# Minibinder design against an oomycete dynein light chain roadblock

The starting design is an 86-residue minibinder that grips dynein light chain roadblock from Oomycota with several helices and a strand. All structures and binding effects described here are computed, not measured.

Target: MSEVEETLERIKNHKGVEGYVIADKNGAVLRRHPHMDPANAERYSTYMKELTTKARGVVRDLNPKNDLQYLRIRLKKFEILVAHEKEFLVIVIQKWSPTAA

Starting design: DSLKRALEIIEINLNRPFPEPKFLKKGGSGVQVTIELPEEDMPPEEIVKKIKSAKSVKIYNPDDEELNKEENVEERFKKLLKKALQ

Here is the predicted structure of the unmutated complex.
Amino acid sequence: MSEVEETLERIKNHKGVEGYVIADKNGAVLRRHPHMDPANAERYSTYMKELTTKARGVVRDLNPKNDLQYLRIRLKKFEILVAHEKEFLVIVIQKWSPTAA
Amino acid sequence: DSLKRALEIIEINLNRPFPEPKFLKKGGSGVQVTIELPEEDMPPEEIVKKIKSAKSVKIYNPDDEELNKEENVEERFKKLLKKALQ
């Protein structure tokens, strides 16, 4: 518990991180960034669970010995980082700047 | 335990250049997928819709040389993902 909390605190305070969601295997939000609206956290959980579930299936179709561990989606001004381990889905929203680096 | 590992995967990748993922050593490595979408920022429901139009997709697993050297694997992944998402 304390190691989990410490890691989450470091992520929350990392440069550009504006949100996070921790969800269970059914997509239920277990924890969200304090600045994230609850409805917004639910939307991220719902759609990222759908995306990762489908992507996981495709990864396994390509080679059954593989499994999807991590999905990174880059948009113009932010990225969504998604990690899946057993019953947990972790979603982080991080701003980035293509010109300032 | 599982939550800790998921958080560690995220933390390792927070400042990584796109699309160069880093894998955890302990517990083996799995596939990492990076997807670049068109230039607009969008809400998560639009992201799922726009996956069909992804600008690029990269797939990596250091423990699967056949995956990493397979020609067209990213295009196959993208095509299959489009179909799965409908």
């Amino acid at each position: 518990m304390s190691e989990v909390e410490e890691t989450l605190e470091r992520i929350k305070n990392h440069k550009g991180v504006e949100g996070y969601v921790i969800a269970d295997k059914n997509g239920a939000v277990l924890r969200r960034h304090p600045h994230m609206d609850p409805a917004n956290a639910e939307r991220y959980s719902t759609y990222m669970k759908e995306l990762t579930t489908k992507a996981r299936g495709v990864v396994r179709d390509l080679n059954p010995k593989n499994d999807l561990q991590y999905l990174r989606i880059r948009l113009k001004k932010f990225e969504i980082l998604v990690a899946h381990e057993k019953e947990f889905l972790v979603i982080v929203i991080q701003k980035w700047s293509p010109t300032a680096a | 335990d599982s939550l800790k590992r998921a958080l560690e995967i995220i933390e390792i990748n927070l400042n990584r250049p796109f699309p160069e993922p880093k894998f955890l050593k302990k517990g083996g490595s799995g596939v990492q997928v990076t997807i670049e979408l068109p230039e607009e920022d969008m809400p998560p429901e639009e992201i799922v819709k726009k996956i069909k139009s992804a600008k690029s997709v990269k797939i990596y697993n250091p423990d699967d040389e056949e995956l990493n050297k397979e020609e067209n694997v990213e295009e196959r992944f993208k095509k299959l993902l489009k179909k799965a998402l409908q």

The binder's helix 1 lies across the target's first helix and sheet. Its strand 1 pairs with the target strand running from Y70 to R74. Binder helices 2 and 4 follow the long target helix, near Y47 and V58 respectively. Mutations always refer to the binder, and each trial modifies the current lead, initially the starting design.

## Trial 1: V33M/L37M/I51F/L67T

V33 touches target L68 and L71, L37 touches target I73 and L75, I51 meets target L51, and L67 grazes target N66. With these mutations, the predicted hold on the target is essentially unchanged, and the lead stays. M33 also reaches target A55, while M37 loses target I73 and F51 has no steady partner. Gains and losses may cancel.

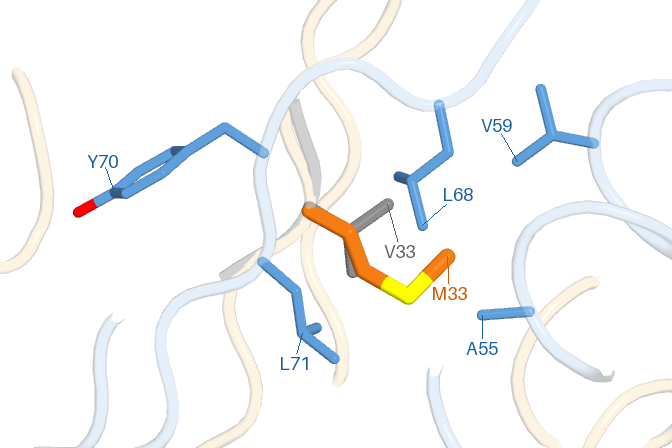
V33M near target A55, L68 and L71, with the old side chain gray, the new one orange and target residues blue. These views use one predicted model apiece and draw its polar contacts as dashes; only those that persist from model to model count as bonds in the text.

## Trial 2: V33D/E40W/P44Y/I47E

V33 sits on target L68 and L71, and E40 brushes target L75 and K76. P44 meets target R43, Y44 and Y47, while I47 touches target I73, L75 and I80. The variant's predicted interaction is far weaker than the current lead's. No reliable bound arrangement emerges. Placing carboxylates at 33 and 47, against hydrophobic surfaces, is a likely cause.

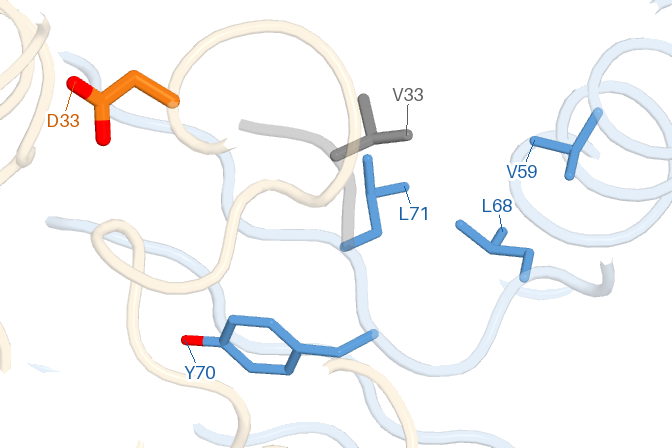
V33D near target L68 and L71, with the variant overlaid on the earlier design's pose.

## Trial 3: K4Y/P44F

K4 forms a salt bridge with target E3, and P44 rests against target R43, Y44 and Y47. The computed verdict is about equal binding. Y4 trades the salt bridge for contact with target V4, and F44 keeps proline's partners. Both sites appear to have room for a ring without profiting from it.

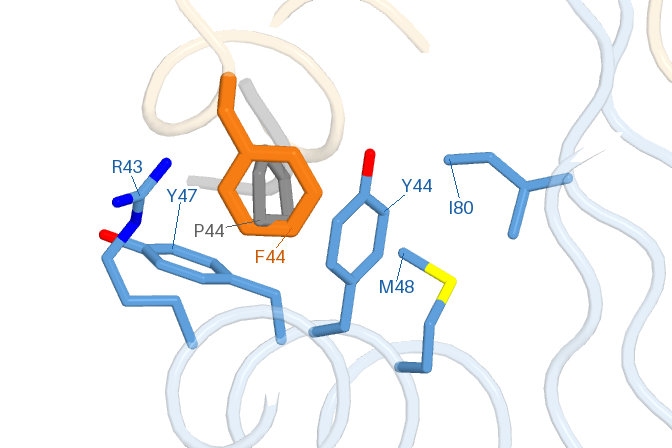
P44F beside target R43, Y44 and Y47.

## Trial 4: K4F/E11M

K4 and E11 form salt bridges with target E3 and R10, respectively. With K4F/E11M, the modelled grip stays much the same. F4 touches target E3 and V4, and M11 lies against target R10 and I11. Nonpolar contact seems able to replace both charge pairs.

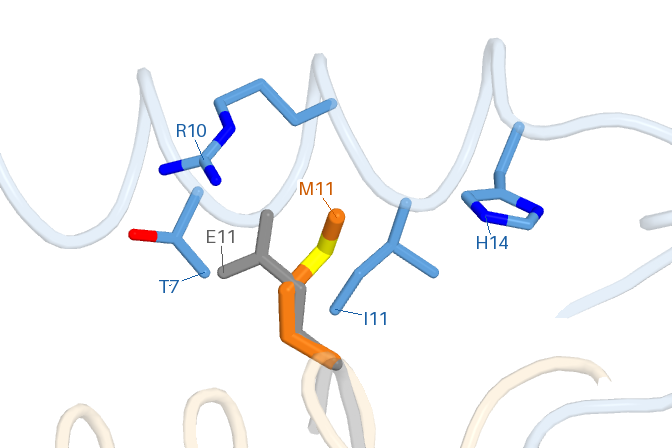
E11M beside target R10 and I11.

## Trial 5: I10V/F23L/P44L/E45Q

I10 nestles among target I11, L81, A83 and V92, and F23 skims target Q69. P44 and E45 flank target Y47, with E45 also pairing with target R43. The interaction is predicted to keep the current lead's strength. V10 loses target I11, Y70 and V82 but gains V90, and Q45 gives up the salt bridge. A smaller aliphatic residue evidently can serve at position 10.

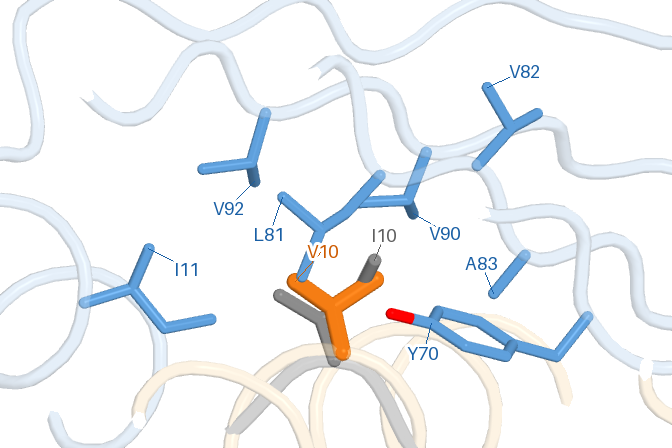
I10V among target L81, A83, V90 and V92.

## Trial 6: K4Q/G30K/M42L/S53D

K4 pairs with target E3, G30 lightly touches target D67 and Q69, M42 contacts target L75, and S53 has no steady partner. The computed verdict is improved binding, and this variant becomes the current lead.

Q4 hydrogen-bonds to target T7 and the backbone of target V4, while K30 lies against target Q69. L42 retains target L75, and D53 stays clear of the interface. Glutamine's amide makes bonds that the aromatics at position 4 did not, which may help, although the mutations are not tested separately.

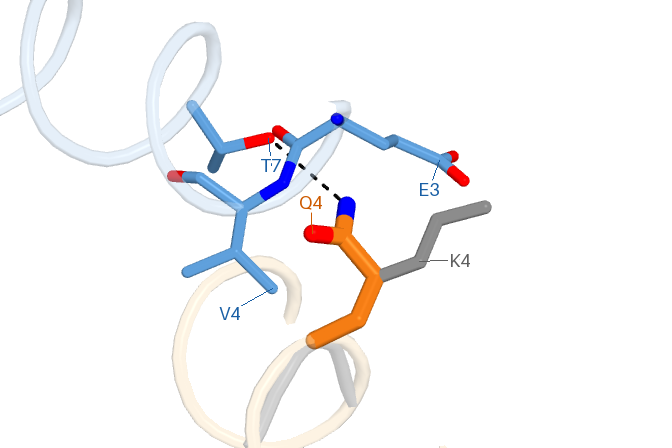
K4Q beside target E3, V4 and T7.

## Trial 7: L37H/L67F/R76Y/F77Y

L37 covers target I73 and L75, and L67 grazes target N66. R76 and F77 both meet target L62, with F77 also on target V58. With these mutations, the predicted hold loosens. F67, Y76 and Y77 all touch target L62, but H37 keeps only its backbone bond to target R74. Losing leucine's hydrophobic cover may be the cost.

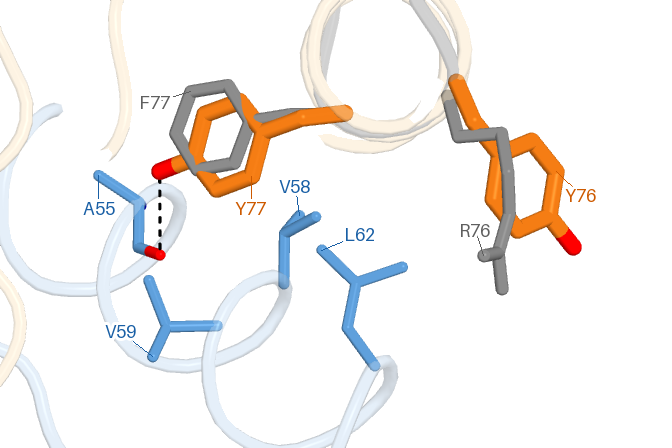
F77Y and R76Y near target V58, V59 and L62.

## Trial 8: R5M/E39L/E40L/E45R

R5 touches target E85, E39 and E40 make backbone bonds to target K76 and K77, and E45 pairs with target R43. The modelled interaction is about as strong as the current lead's. Both loop bonds and the salt bridge disappear, while M5 keeps target E85 and L39 touches target K76. These polar links seem dispensable.

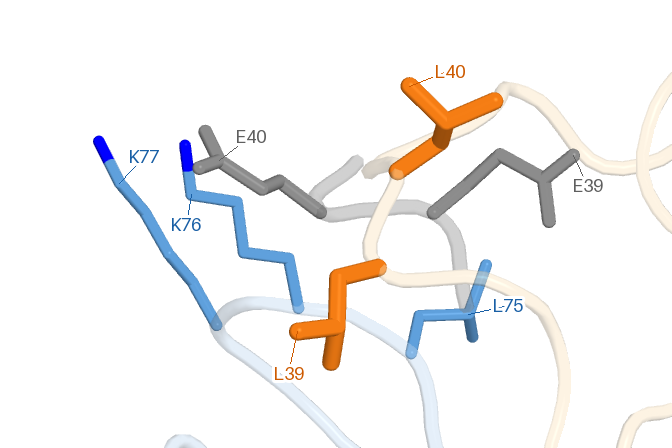
E40L and E39L beside target L75, K76 and K77.

## Trial 9: D1N/L7G/N15L/A84F

D1 brushes target V4, and L7 fits among target V4, T7, I11 and V90. N15 hydrogen-bonds to target H14, and A84 touches target K54. The computed verdict is reduced binding. F84 extends to target G57 and V58, but L15 loses the hydrogen bond and G7 makes only faint contact. Glycine probably leaves a cavity and destabilizes helix 1.

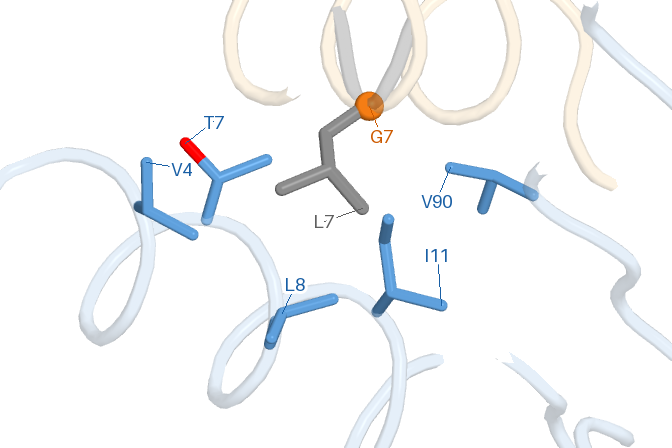
L7G near target V4, T7, I11 and V90.

## Trial 10: E11V/K30P

E11 pairs with target R10, and K30 rests on target Q69. With E11V/K30P, the grip is expected to slacken. V11 touches target I11 without the salt bridge, and P30 keeps target Q69. Since E11M was tolerated, backbone preferences may matter more than charge: valine suits helices poorly, and proline constrains strands.

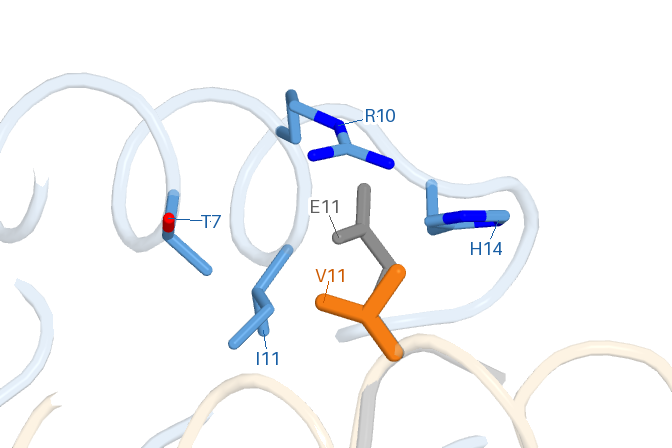
E11V beside target R10 and I11.

## Trial 11: N15D/E36A

N15 hydrogen-bonds to target H14, and E36 only skims target R74. The variant matches the current lead in predicted strength. D15 preserves the bond, plausibly because aspartate offers a similarly placed oxygen, and A36 remains marginal to the interface.

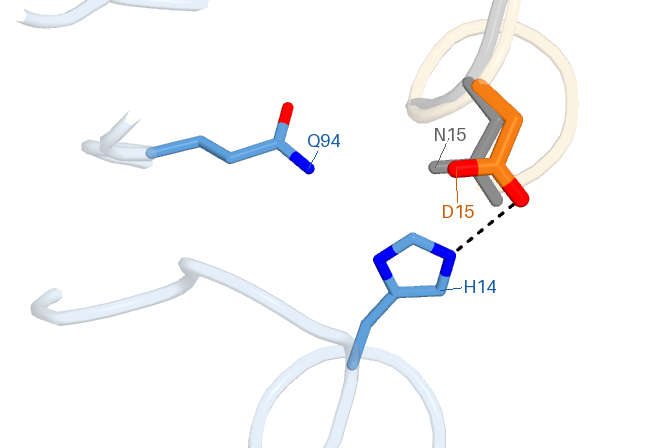
N15D near target H14 and Q94.

## Trial 12: L14I/F23L/E40Y/P43I

L14 touches target I11, H14 and L81, and E40 lies along target K76 and K77. F23 and P43 graze target Q69 and R43, respectively. The modelled verdict is weaker binding. I14 exchanges target I11 for V17 and Q94, while the other new residues make little or no contact. F23L and E40L were tolerated earlier, so reshaping at 14 or losing proline's rigidity at 43 may contribute.

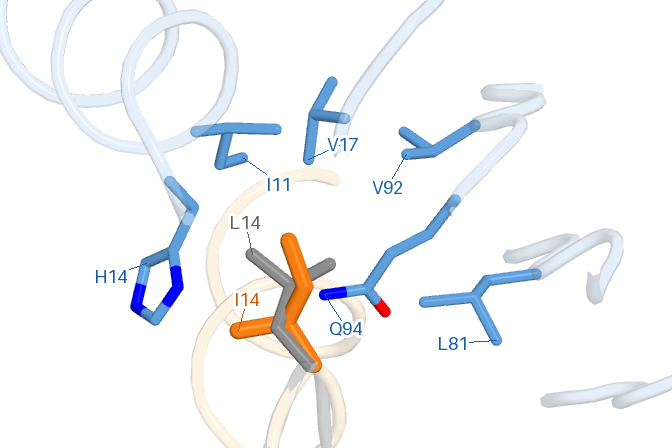
L14I among target I11, H14, V17, L81 and Q94.

## Trial 13: L37M/E45F/L81A/A84S

L37 covers target I73 and L75, and E45 pairs with target R43. Binder L81 spans target L51, K54, A55 and V58, with A84 also on target K54. With these mutations, the predicted hold weakens. M37 loses target I73, F45 loses the salt bridge, and A81 no longer reaches the target. Earlier variants tolerated the first two losses, which points to the missing bulk at 81.

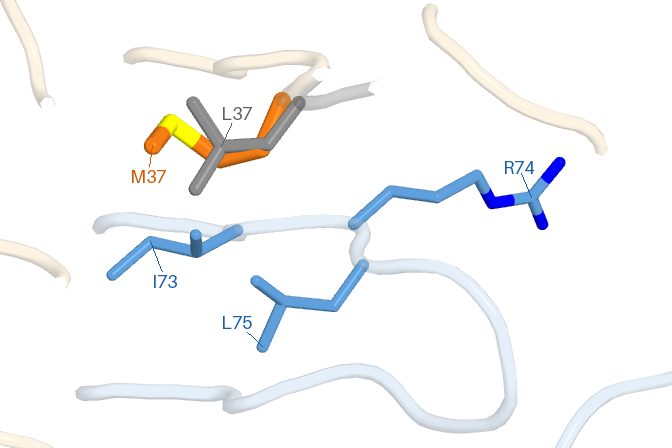
L37M beside target I73, R74 and L75.

## Trial 14: I9L/V33F/E40N/L67Y

I9 touches target Q69, Y70, A83 and E85, and V33 sits on target L68 and L71. E40 adjoins target K76 and K77, and L67 brushes target N66. The computed interaction loses a great deal of strength against the current lead. L9 drops target E85 and F33 adds target A55, which hardly explains so large a fall. A rigid ring at 33 may crowd a site that accepts flexible methionine.

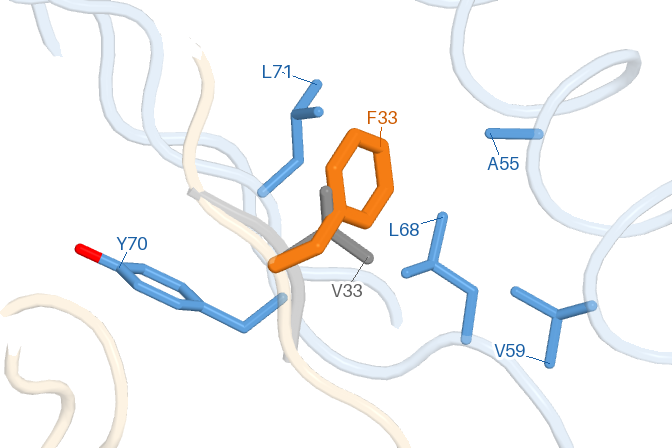
V33F among target A55, L68 and L71.

## Trial 15: S2K/N13E/V33Y/D64S

S2 meets target E85, K86 and F88, and N13 touches target Y70. V33 contacts target L68 and L71, and D64 hydrogen-bonds to target N63 and N66. The predicted verdict is poorer binding. E13 gains a salt bridge with target R72, but K2 and S64 largely disengage. Y33 touches target V59 instead of the leucines, again suggesting a poor fit for rings.

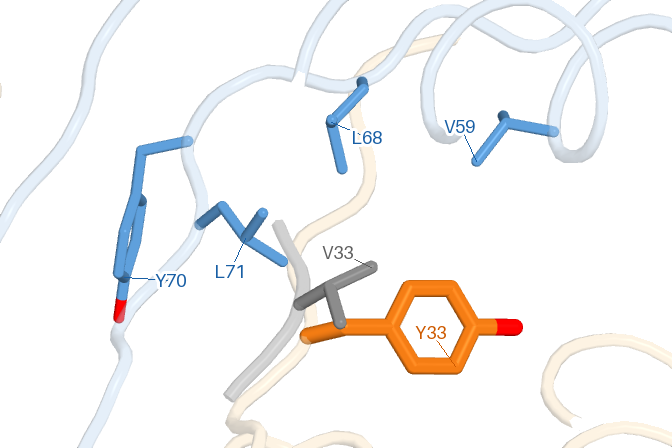
V33Y near target V59, L68 and L71.

## Trial 16: A6R/V33I/I35Y/L42W

A6 faces target E85 and V90, V33 and I35 share target L71, and L42 touches target L75. With these mutations, the modelled grip loosens. R6 gains a salt bridge with target E85, I33 and Y35 keep their predecessors' partners, and W42 only skims target L75. Neighbors R5, I9 and I10 lose contacts, so arginine may be nudging helix 1 away.

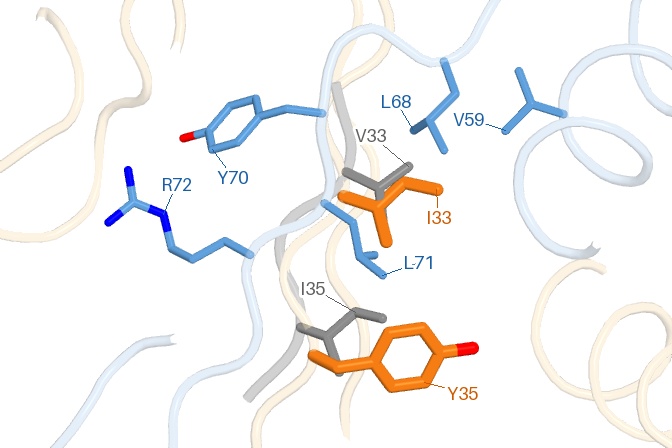
V33I and I35Y beside target L68, Y70, L71 and R72.

## Trial 17: L7W/I10Y/D41L/N61S

L7 and I10 fill the hydrophobic surface around target I11 and V90. D41 touches target F78, and N61 hydrogen-bonds to target N66. The predicted interaction falls below the current lead's strength. L41 gains target L75, I80 and I93, but W7, Y10 and S61 have no steady partners. The large rings probably prevent helix 1 from seating.

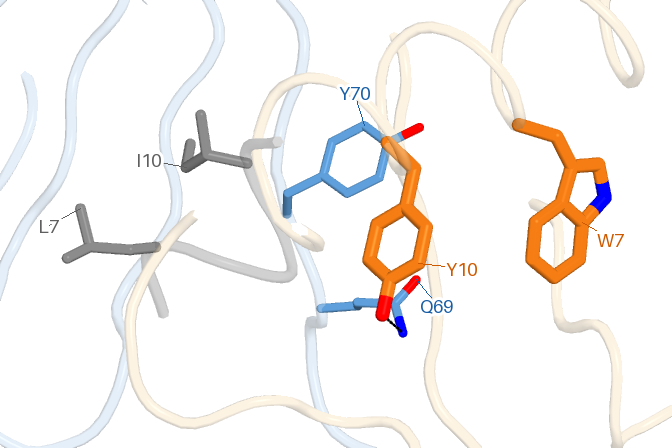
I10Y and L7W with target Q69 and Y70, the old binder overlaid on the new pose.

## Trial 18: Q32A/L81Y

Q32 hydrogen-bonds to target Q69 and touches target Y70, while binder L81 spans target L51, K54, A55 and V58. The computed verdict is stronger binding, and this variant becomes the current lead.

A32 retains only target Y70, which now also touches binder P21 and regains a backbone bond with binder V31. Y81 lies against target K54 and V58. Alanine may let the strands settle together, and tyrosine may cover the lysine's aliphatic stem well, but their effects cannot be separated.

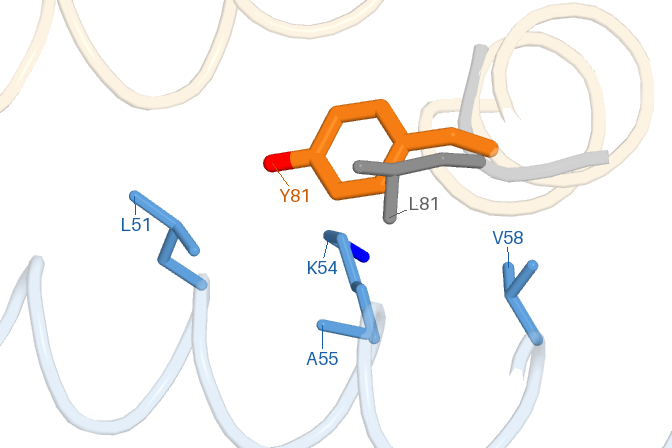
L81Y beside target L51, K54, A55 and V58.

## Trial 19: P44R/Y81E

P44 rests on target R43, Y44 and Y47, and Y81 on target K54 and V58. With P44R/Y81E, the predicted hold loosens sharply, and the lead stays. R44 hydrogen-bonds to target Y44 but loses the other partners, and E81 disengages. Both sites appear to prefer nonpolar surface, and target R43 may repel the new arginine.

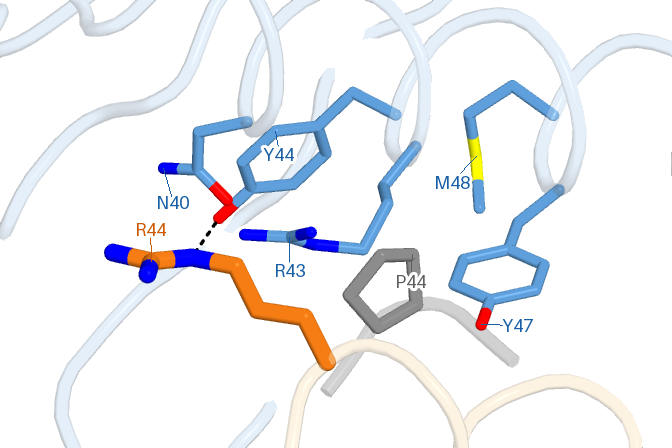
P44R near target R43, Y44 and Y47.

## Final design

The best design comes from trial 18 and carries K4Q/G30K/Q32A/M42L/S53D/L81Y. Its interface is modelled with confidence, and its predicted binding is far better than the starting design's.

Final sequence: DSLQRALEIIEINLNRPFPEPKFLKKGGSKVAVTIELPEEDLPPEEIVKKIKDAKSVKIYNPDDEELNKEENVEERFKKLYKKALQ

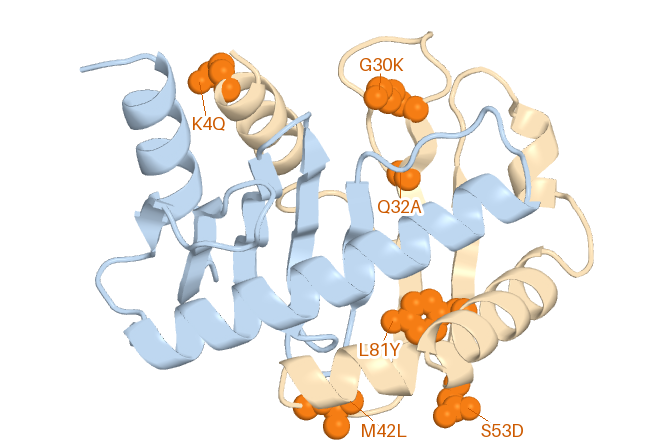
The final complex, with the target pale blue, the binder pale orange and side chains that differ from the start as orange spheres.

## What the target wants

The predictions favor a backbone-paired strand flanked by well-fitted hydrophobic side chains, though combined mutations make each preference an inference.

On binder helix 1, they favor medium aliphatic residues at 7 and 10 against target I11 and V90, a small residue at 6, and glutamine at 4. Along the strand, they favor valine or methionine at 33 and leucine or methionine at 37, with lysine at 30 and alanine at 32. Position 47 suits a hydrophobic residue, and 44 accepts proline, leucine or phenylalanine. Position 81 wants leucine or tyrosine over target K54 and V58. The salt bridges from binder positions 4, 11 and 45 appear replaceable.

The models disfavor charge at 33, 44, 47 or 81, aromatic rings at 7, 10 or 33, proline at 30, and shrinking the side chains at 7 or 81.